Engineer: The target is a DUF177 domain-containing protein from Gemmatimonadota.

Target sequence: MLRVDLRETVAGGVATNGQLAADDPALEGLEANFTAPIEVAGMLSASSGDNFRWQAHLRAVVRGECRRCLTAVDEVIEDDVDVIFSSDEDLLDDPAVYELPVNAVALDLTAAVREELALRVSAFPLCRPDCKGLCAGCGADLNAGPCACSGTSPTS

Starting nanobody sequence: EVQLLESGGGLVQPGGSLRLSCAASGFAFGYYSMSWVRQAPGKGPEWVSGIYVYVESAYYADSVKGRFTISRDNSKNTLYLQMNSLRAEDTAVYYCARAFTAKRVRDIDYRGQGTLVTVSS

The two are predicted to dock like this:
């Protein structure tokens, strides 16, 4: 669990390292098939104006099907997160800002990991950018070469 | 299917108290920010209170601060609103609401059917 007592940030940054299991309840509703633990490596630190800055590296693997050839596709989501927790209402229009009530004493960053993953999950992956797909007539994988059904069988 | 079912409304005299409950189902309740929203007769919706999923602290509209307390019990999938020192202007239908994003409790994607609170002498 990625839980931080905000008082611990007074002496410097607090490490926010951990994993979420691929089937962790926090991932429910993302409409993604995670096939490996979500890896989180980061730091939460106090920032000016009673703000808190979270800098983290996220890595996740999502299994889907190529939208053209239906081959299984593993998409690796690997990205850096740099967000602010703030009670300053003037900052709340910034998508990198999480609202923080003035009486907050601790953060549970599991929900923030979920939110940042939601921004990065692809709905329609390709096995590769130039995937040729399947032949409409015979279902052959056109990436492996032309099929023999040209001129003999119309499509469905 | 996301479902939110409010209860605990009723008729109460000014200065009285009520506790609203919201039973949640169809989603991982403990991982979503939640709100109470109210709508007085003939008026638009007004956000009342919210609780963020990444912090156990709560946030309140100025009109209810100090009188209302939001809480949640994730083991029961239930959101609560304790309403004290009720006033006639608190008369409204109260809705339990789920936030669209964890970052903004006021950005609602689902709400229940509501429970009526009437504050009248």
């Amino acid at each position: 669990m990625l839980r931080v007592d905000l008082r611990e940030t007074v002496a410097g940054g607090v490490a926010t390292n951990g994993q979420l299991a691929a089937d962790d309840p926090a991932l429910e509703g993302l409409e993604a098939n995670f096939t490996a633990p979500i890896e989180v490596a980061g730091m939460l630190s106090a920032s000016s104006g009673d703000n808190f800055r979270w800098q983290a590296h996220l890595r996740a693997v999502v299994r889907g099907e190529c939208r053209r050839c239906l081959t299984a596709v593993d998409e690796v989501i690997e990205d850096d997160v740099d967000v602010i927790f703030s009670s300053d209402e003037d900052l709340l229009d910034d998508p990198a800002v999480y609202e923080l009530p003035v009486n907050a004493v601790a953060l549970d960053l599991t929900a923030a990991v979920r939110e940042e993953l939601a921004l990065r999950v692809s709905a329609f992956p390709l096995c590769r950018p130039d995937c040729k797909g399947l032949c409409a007539g015979c279902g052959a994988d056109l990436n492996a070469g032309p099929c023999a059904c040209s001129g003999t069988s119309p499509t469905s | 299917e996301v479902q939110l079912l409010e209860s605990g409304g009723g008729l109460v005299q000014p200065g009285g108290s009520l506790r609203l409950s919201c039973a949640a189902s169809g989603f991982a309740f403990g991982y979503y920010s939640m709100s109470w929203v109210r709508q007085a007769p003939g008026k638009g919706p007004e956000w009342v209170s919210g609780i963020y999923v990444y912090v156990e602290s709560a946030y309140y509209a100025d009109s209810v601060k100090g009188r209302f307390t939001i809480s949640r019990d994730n083991s029961k999938n239930t959101l609560y609103l304790q309403m004290n020192s009720l006033r006639a202007e608190d008369t409204a239908v109260y809705y339990c609401a789920r936030a669209f994003t964890a970052k903004r409790v006021r950005d609602i994607d689902y709400r229940g059917q509501g429970t009526l609170v009437t504050v009248s002498s």

Analyst: All the structures and outcomes here are computed predictions, not laboratory measurements.

Engineer: With each chain numbered sequentially and the starting nanobody as the template, what does Y52→N in CDR2 do?

Analyst: It is expected to hurt. The binder's Y52 hydrogen-bonds to target E99 and rests against both E99 and P101. With asparagine, the complex cannot be modelled reliably. A short polar side chain probably cannot replace the ring's nonpolar surface, so the template keeps tyrosine.

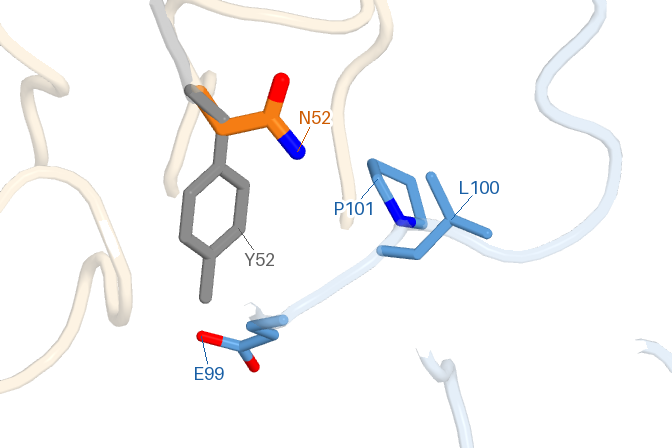
Y52→N near target E99, L100 and P101, with the old side chain in gray, the new one in orange and the target's residues in blue. Only one of the repeated predictions is pictured each time, with dashes for its possible hydrogen bonds; only those that persist from model to model count as bonds in the text.

Engineer: What about A102→G in CDR3?

Analyst: That candidate comes out behind in the prediction. The alanine only grazes target E115, yet glycine leaves the binder's placement uncertain. So faint a contact explains little, though removing the methyl group may make the loop too flexible.

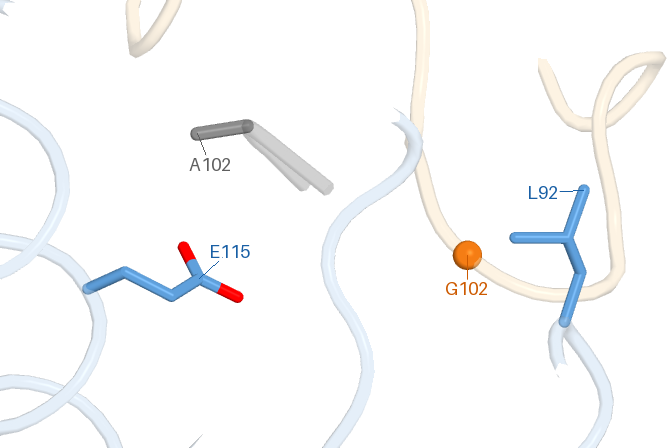
A102→G, with the variant laid onto the earlier design's pose, near target L92 and E115.

Engineer: How does S57→L in CDR2 fare?

Analyst: It is expected to hurt. Serine sits against target P101 and hydrogen-bonds to both the backbone and side chain of target N103. Leucine's side chain cannot form those bonds, and no dependable pose emerges. This spot seems to prefer something small and polar.

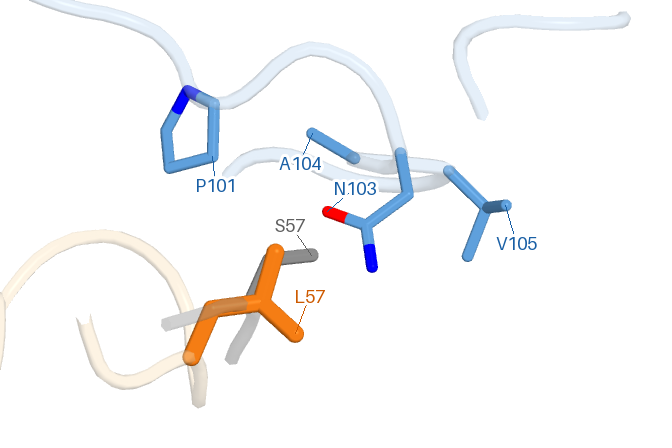
S57→L beside target P101, N103, A104 and V105.

Engineer: And Y32→E, in CDR1?

Analyst: The prediction puts it behind the template. The tyrosine just brushes target R114. Glutamate could in principle pair with that arginine, but the candidate has no clear docking arrangement. The contacts do not reveal why, although a nearby opposite charge is evidently not enough.

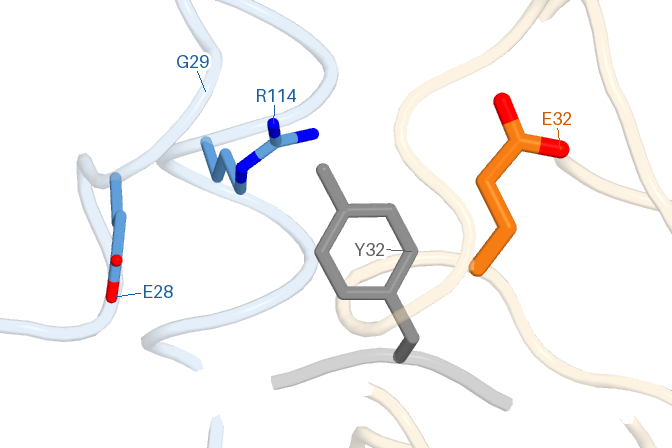
Y32→E with target E28, G29 and R114.

Engineer: What happens with S57→D in CDR2?

Analyst: It comes out about level, so the template retains serine. Aspartate gives up the packing against target P101 and the hydrogen bonds to N103, making only glancing contact with target N103 and V105. Those bonds therefore look dispensable. Set beside the leucine result, this suggests that modest size and polarity matter more.

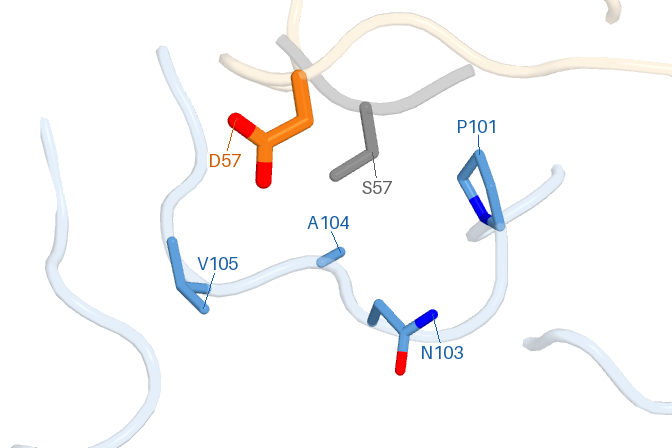
S57→D beside target P101, N103, A104 and V105.

Engineer: How does Y52→R in CDR2 compare?

Analyst: It falls behind in the prediction. Arginine might seem a natural partner for target E99, but tyrosine's contacts with E99 and P101 give way to an unresolved pose. As with asparagine, a strongly polar group may be a poor replacement for a packing surface.

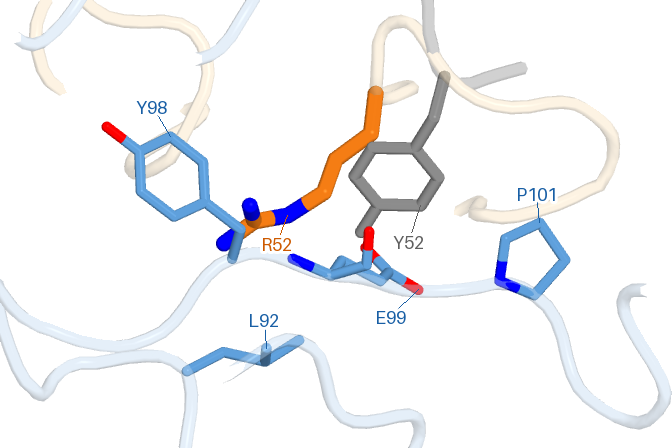
Y52→R among target L92, Y98, E99 and P101.

Engineer: And Y52→L at the same position?

Analyst: It comes out far ahead in the prediction and becomes the template. Leucine loses the hydrogen bond to target E99 but still packs against E99 and P101. Other binder residues now engage E99 too: Y59 hydrogen-bonds to it, R104 lies against it, and V105 bonds to it through its own backbone. Binder R104 does lose its packing against target L92.

A plausible reading is that leucine supplies the nonpolar surface that asparagine and arginine offer poorly, while taking less room than tyrosine and letting its neighbours close in.

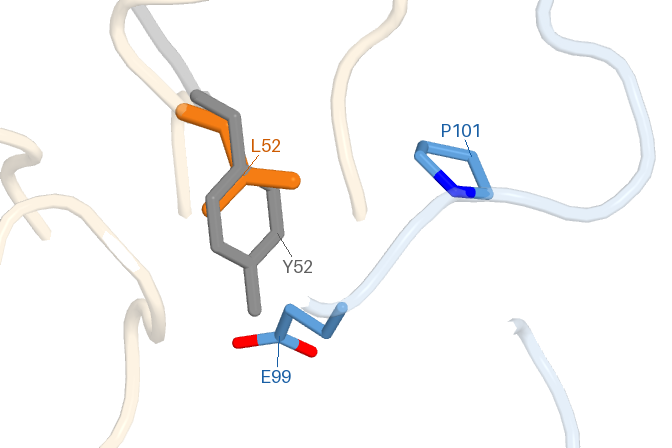
Y52→L beside target E99 and P101.

Engineer: With L52 carried forward, what does Y59→H in CDR2 do?

Analyst: It is expected to hurt. In this template, binder Y59 packs against target E99 and P101, and hydrogen-bonds to E99 and the backbone of L100. Histidine keeps only the P101 contact, probably because it lacks the reach of tyrosine's hydroxyl.

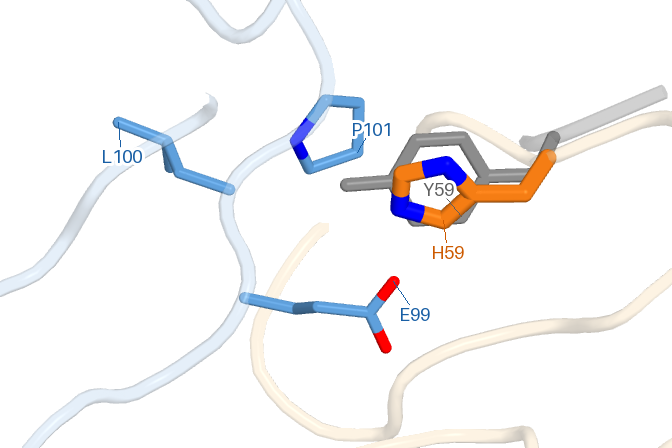
Y59→H with target E99, L100 and P101.

Engineer: What about T101→R in CDR3?

Analyst: That candidate lands far behind in the prediction. Threonine hydrogen-bonds to E115, on a target helix, whereas arginine yields no trustworthy complex. Its charge complements glutamate, but its length is probably too much where a short side chain already reaches.

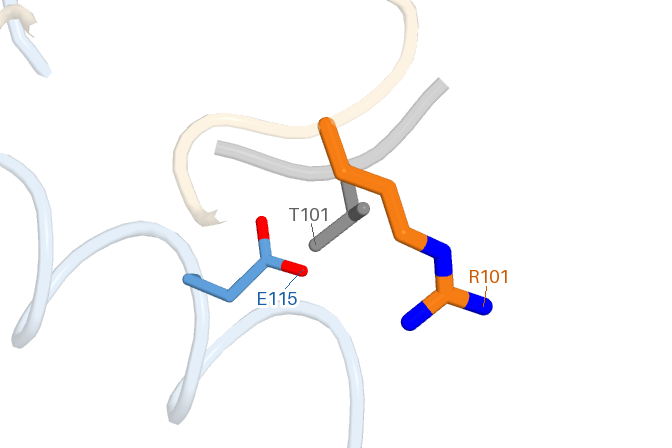
T101→R next to target E115.

Engineer: How does R106→W, also in CDR3, turn out?

Analyst: It is expected to hurt badly. Binder R106 forms a salt bridge with target E99 in the starting design but only skims it in this template. Even so, tryptophan leaves the pose in doubt. That light contact does not account for the size of the loss. Removing positive charge near an acidic surface may contribute, as may adding a bulky ring.

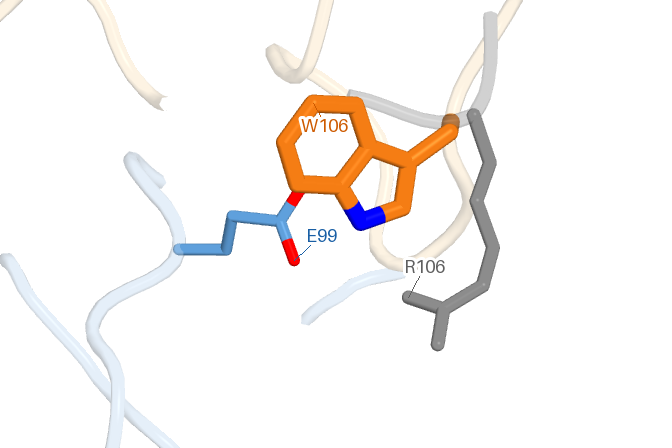
R106→W, with the variant laid onto the earlier design's pose, near target E99.

Engineer: And its neighbour, V105→N?

Analyst: It comes out behind in the prediction. Valine and asparagine both hydrogen-bond to target E99 through the binder's backbone, so that contact does not explain the difference. Valine's branched, nonpolar side chain may help hold the loop in shape.

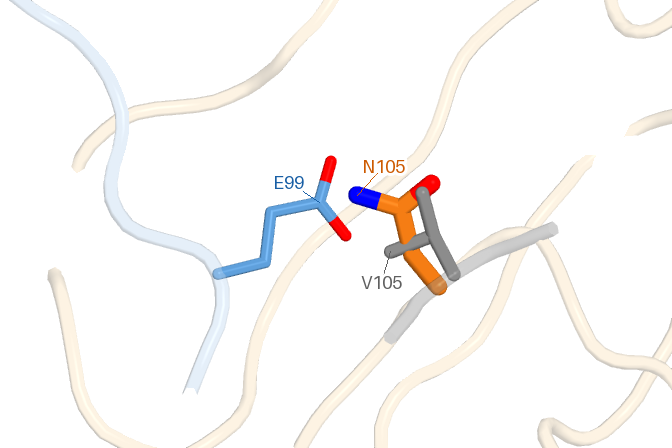
V105→N next to target E99.

Engineer: What does A102→K do in CDR3?

Analyst: It is expected to hurt a great deal. In this template, the alanine nestles against target E115 and hydrogen-bonds to it through its backbone. With lysine, the binder cannot be placed with any certainty. Since glycine also loses ground, the position may need a residue that fits a tight space without loosening the loop.

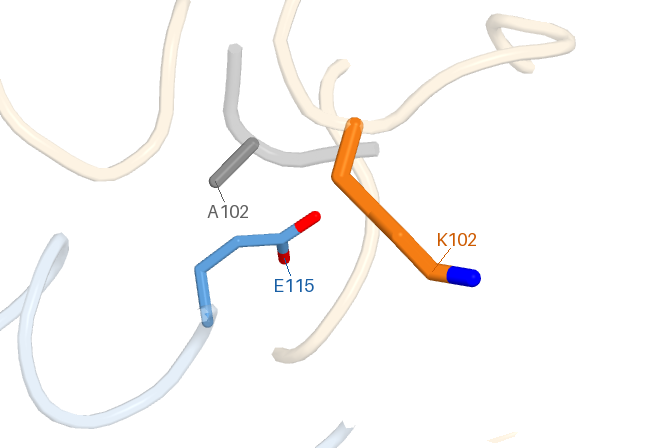
A102→K next to target E115.

Engineer: How about Y31→R in CDR1?

Analyst: The prediction leaves it far behind. Tyrosine lies against target P25, A26 and R114, and the arginine candidate has no reliable pose. An aromatic ring probably suits the nonpolar proline and alanine, while arginine would bring a like charge close to target R114.

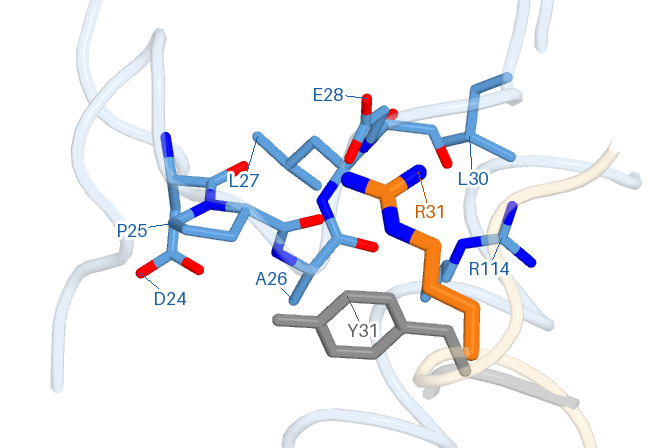
Y31→R, with the variant laid onto the earlier design's pose, near target residues including P25, A26 and R114.

Engineer: What is the outcome for V105→K in CDR3?

Analyst: It is expected to hurt severely. Valine's backbone bonds to target E99, but with lysine the whole arrangement becomes uncertain. Both polar replacements do worse than valine, which fits a structural role for a compact nonpolar side chain, even beside an acidic target residue.

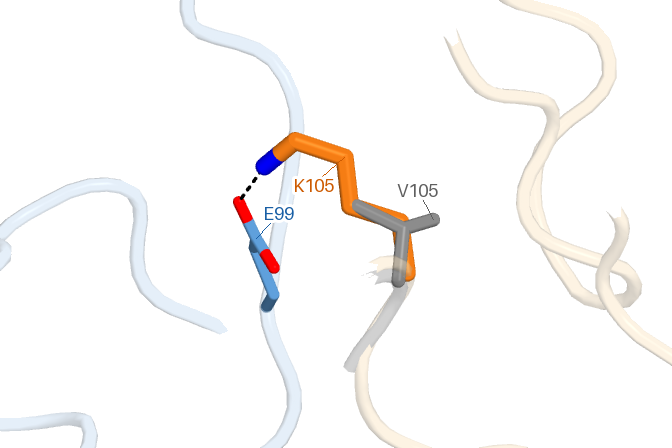
V105→K next to target E99.

Engineer: And Y54→H in CDR2?

Analyst: It comes out far behind in the prediction. Histidine preserves much of what tyrosine does: packing against target F85 and Y98, a hydrogen bond to the backbone of E99, and a backbone-to-backbone bond with D108. However, it no longer packs against E99.

Elsewhere, binder L52 loses target P101 and binder Y59 loses its hydrogen bond to target E99, although binder R104 regains its packing against target L92. The larger ring may brace CDR2 so that its neighbours can make their contacts.

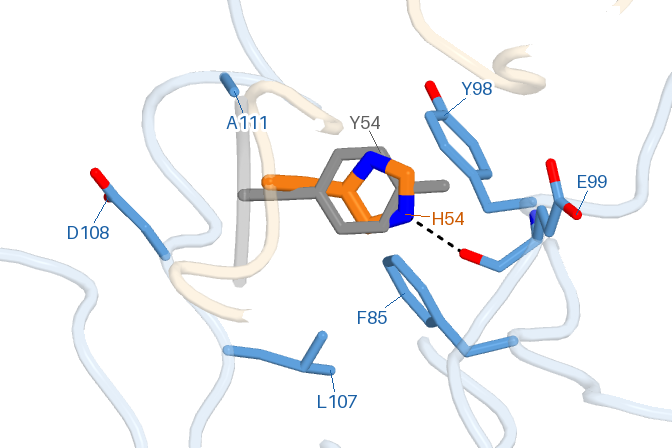
Y54→H among target F85, Y98, E99, L107, D108 and A111.

Engineer: What does V53→P do in the same loop?

Analyst: This substitution is expected to help greatly, and it joins L52 in the template. Proline rests against target A111, just as valine does, while binder Y31 gains contact with A111 and loses target P25. Those small shifts hardly explain so large a gain. Proline restricts the backbone, so it may hold CDR2 in a shape that fits the target.

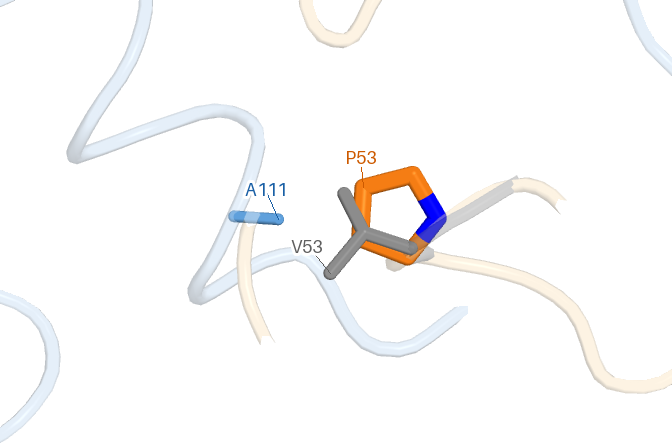
V53→P next to target A111.

Engineer: On that template, how does T101→S in CDR3 fare?

Analyst: The prediction is essentially unchanged, and threonine stays. Serine makes the same hydrogen bond to target E115, so threonine's methyl group appears unimportant. Together with the arginine result, this points to a small side chain bearing a hydroxyl.

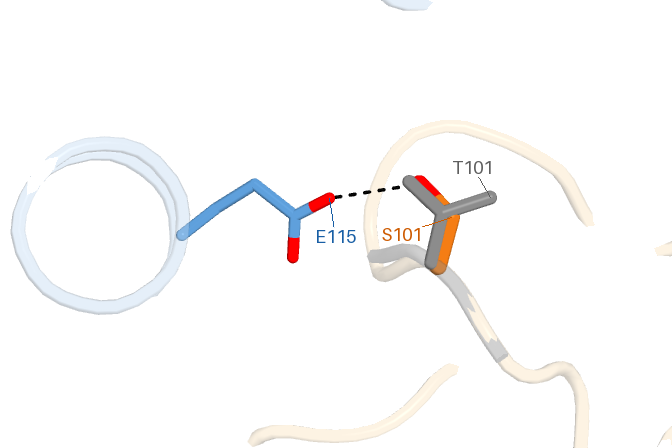
T101→S next to target E115.

Engineer: Which candidate is best overall?

Analyst: The one carrying Y52→L and V53→P. It comes out far ahead of the starting nanobody in the prediction, and its interface is modelled with confidence.

Final sequence: EVQLLESGGGLVQPGGSLRLSCAASGFAFGYYSMSWVRQAPGKGPEWVSGILPYVESAYYADSVKGRFTISRDNSKNTLYLQMNSLRAEDTAVYYCARAFTAKRVRDIDYRGQGTLVTVSS

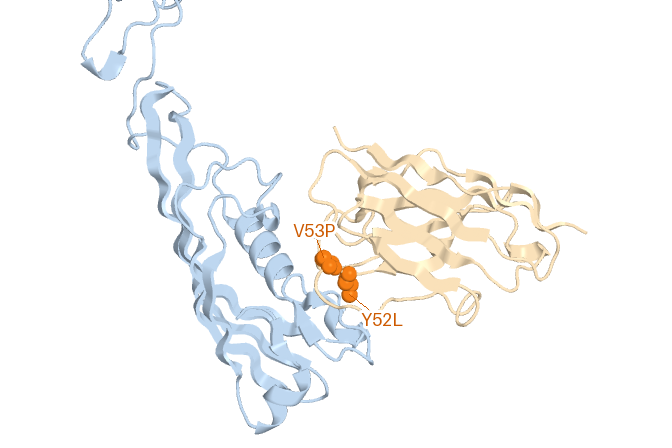
The whole final complex, with the target in pale blue, the binder in pale orange and the side chains that differ from the start, L52 and P53, as orange spheres.

Engineer: What does this target want from a binder?

Analyst: The predictions favor a close fit around target Y98, E99 and P101. In the binder's CDR2, that means a medium-sized nonpolar residue at 52, proline at 53, tyrosines at 54 and 59, and a small polar residue at 57. In CDR1, they favor keeping the tyrosines at 31 and 32, which both lie against target R114 in the final model.

In CDR3, they favor threonine or serine at 101 and alanine at 102 facing target E115, with valine at 105 and arginine at 106. Binder K103 forms a salt bridge with target E116, and binder R104 hydrogen-bonds to the target backbone at L92, D94 and V97, though no substitution tests either.

They disfavor adding long, positively charged side chains at binder positions 52, 101, 102 or 105, despite the glutamates nearby. They also argue against charged replacements for the CDR1 tyrosines, histidine at 54 or 59, bulky nonpolar residues at 57 or 106, asparagine at 52 or 105, and glycine at 102. On this acidic surface, fit and loop shape appear to count for more than added charge.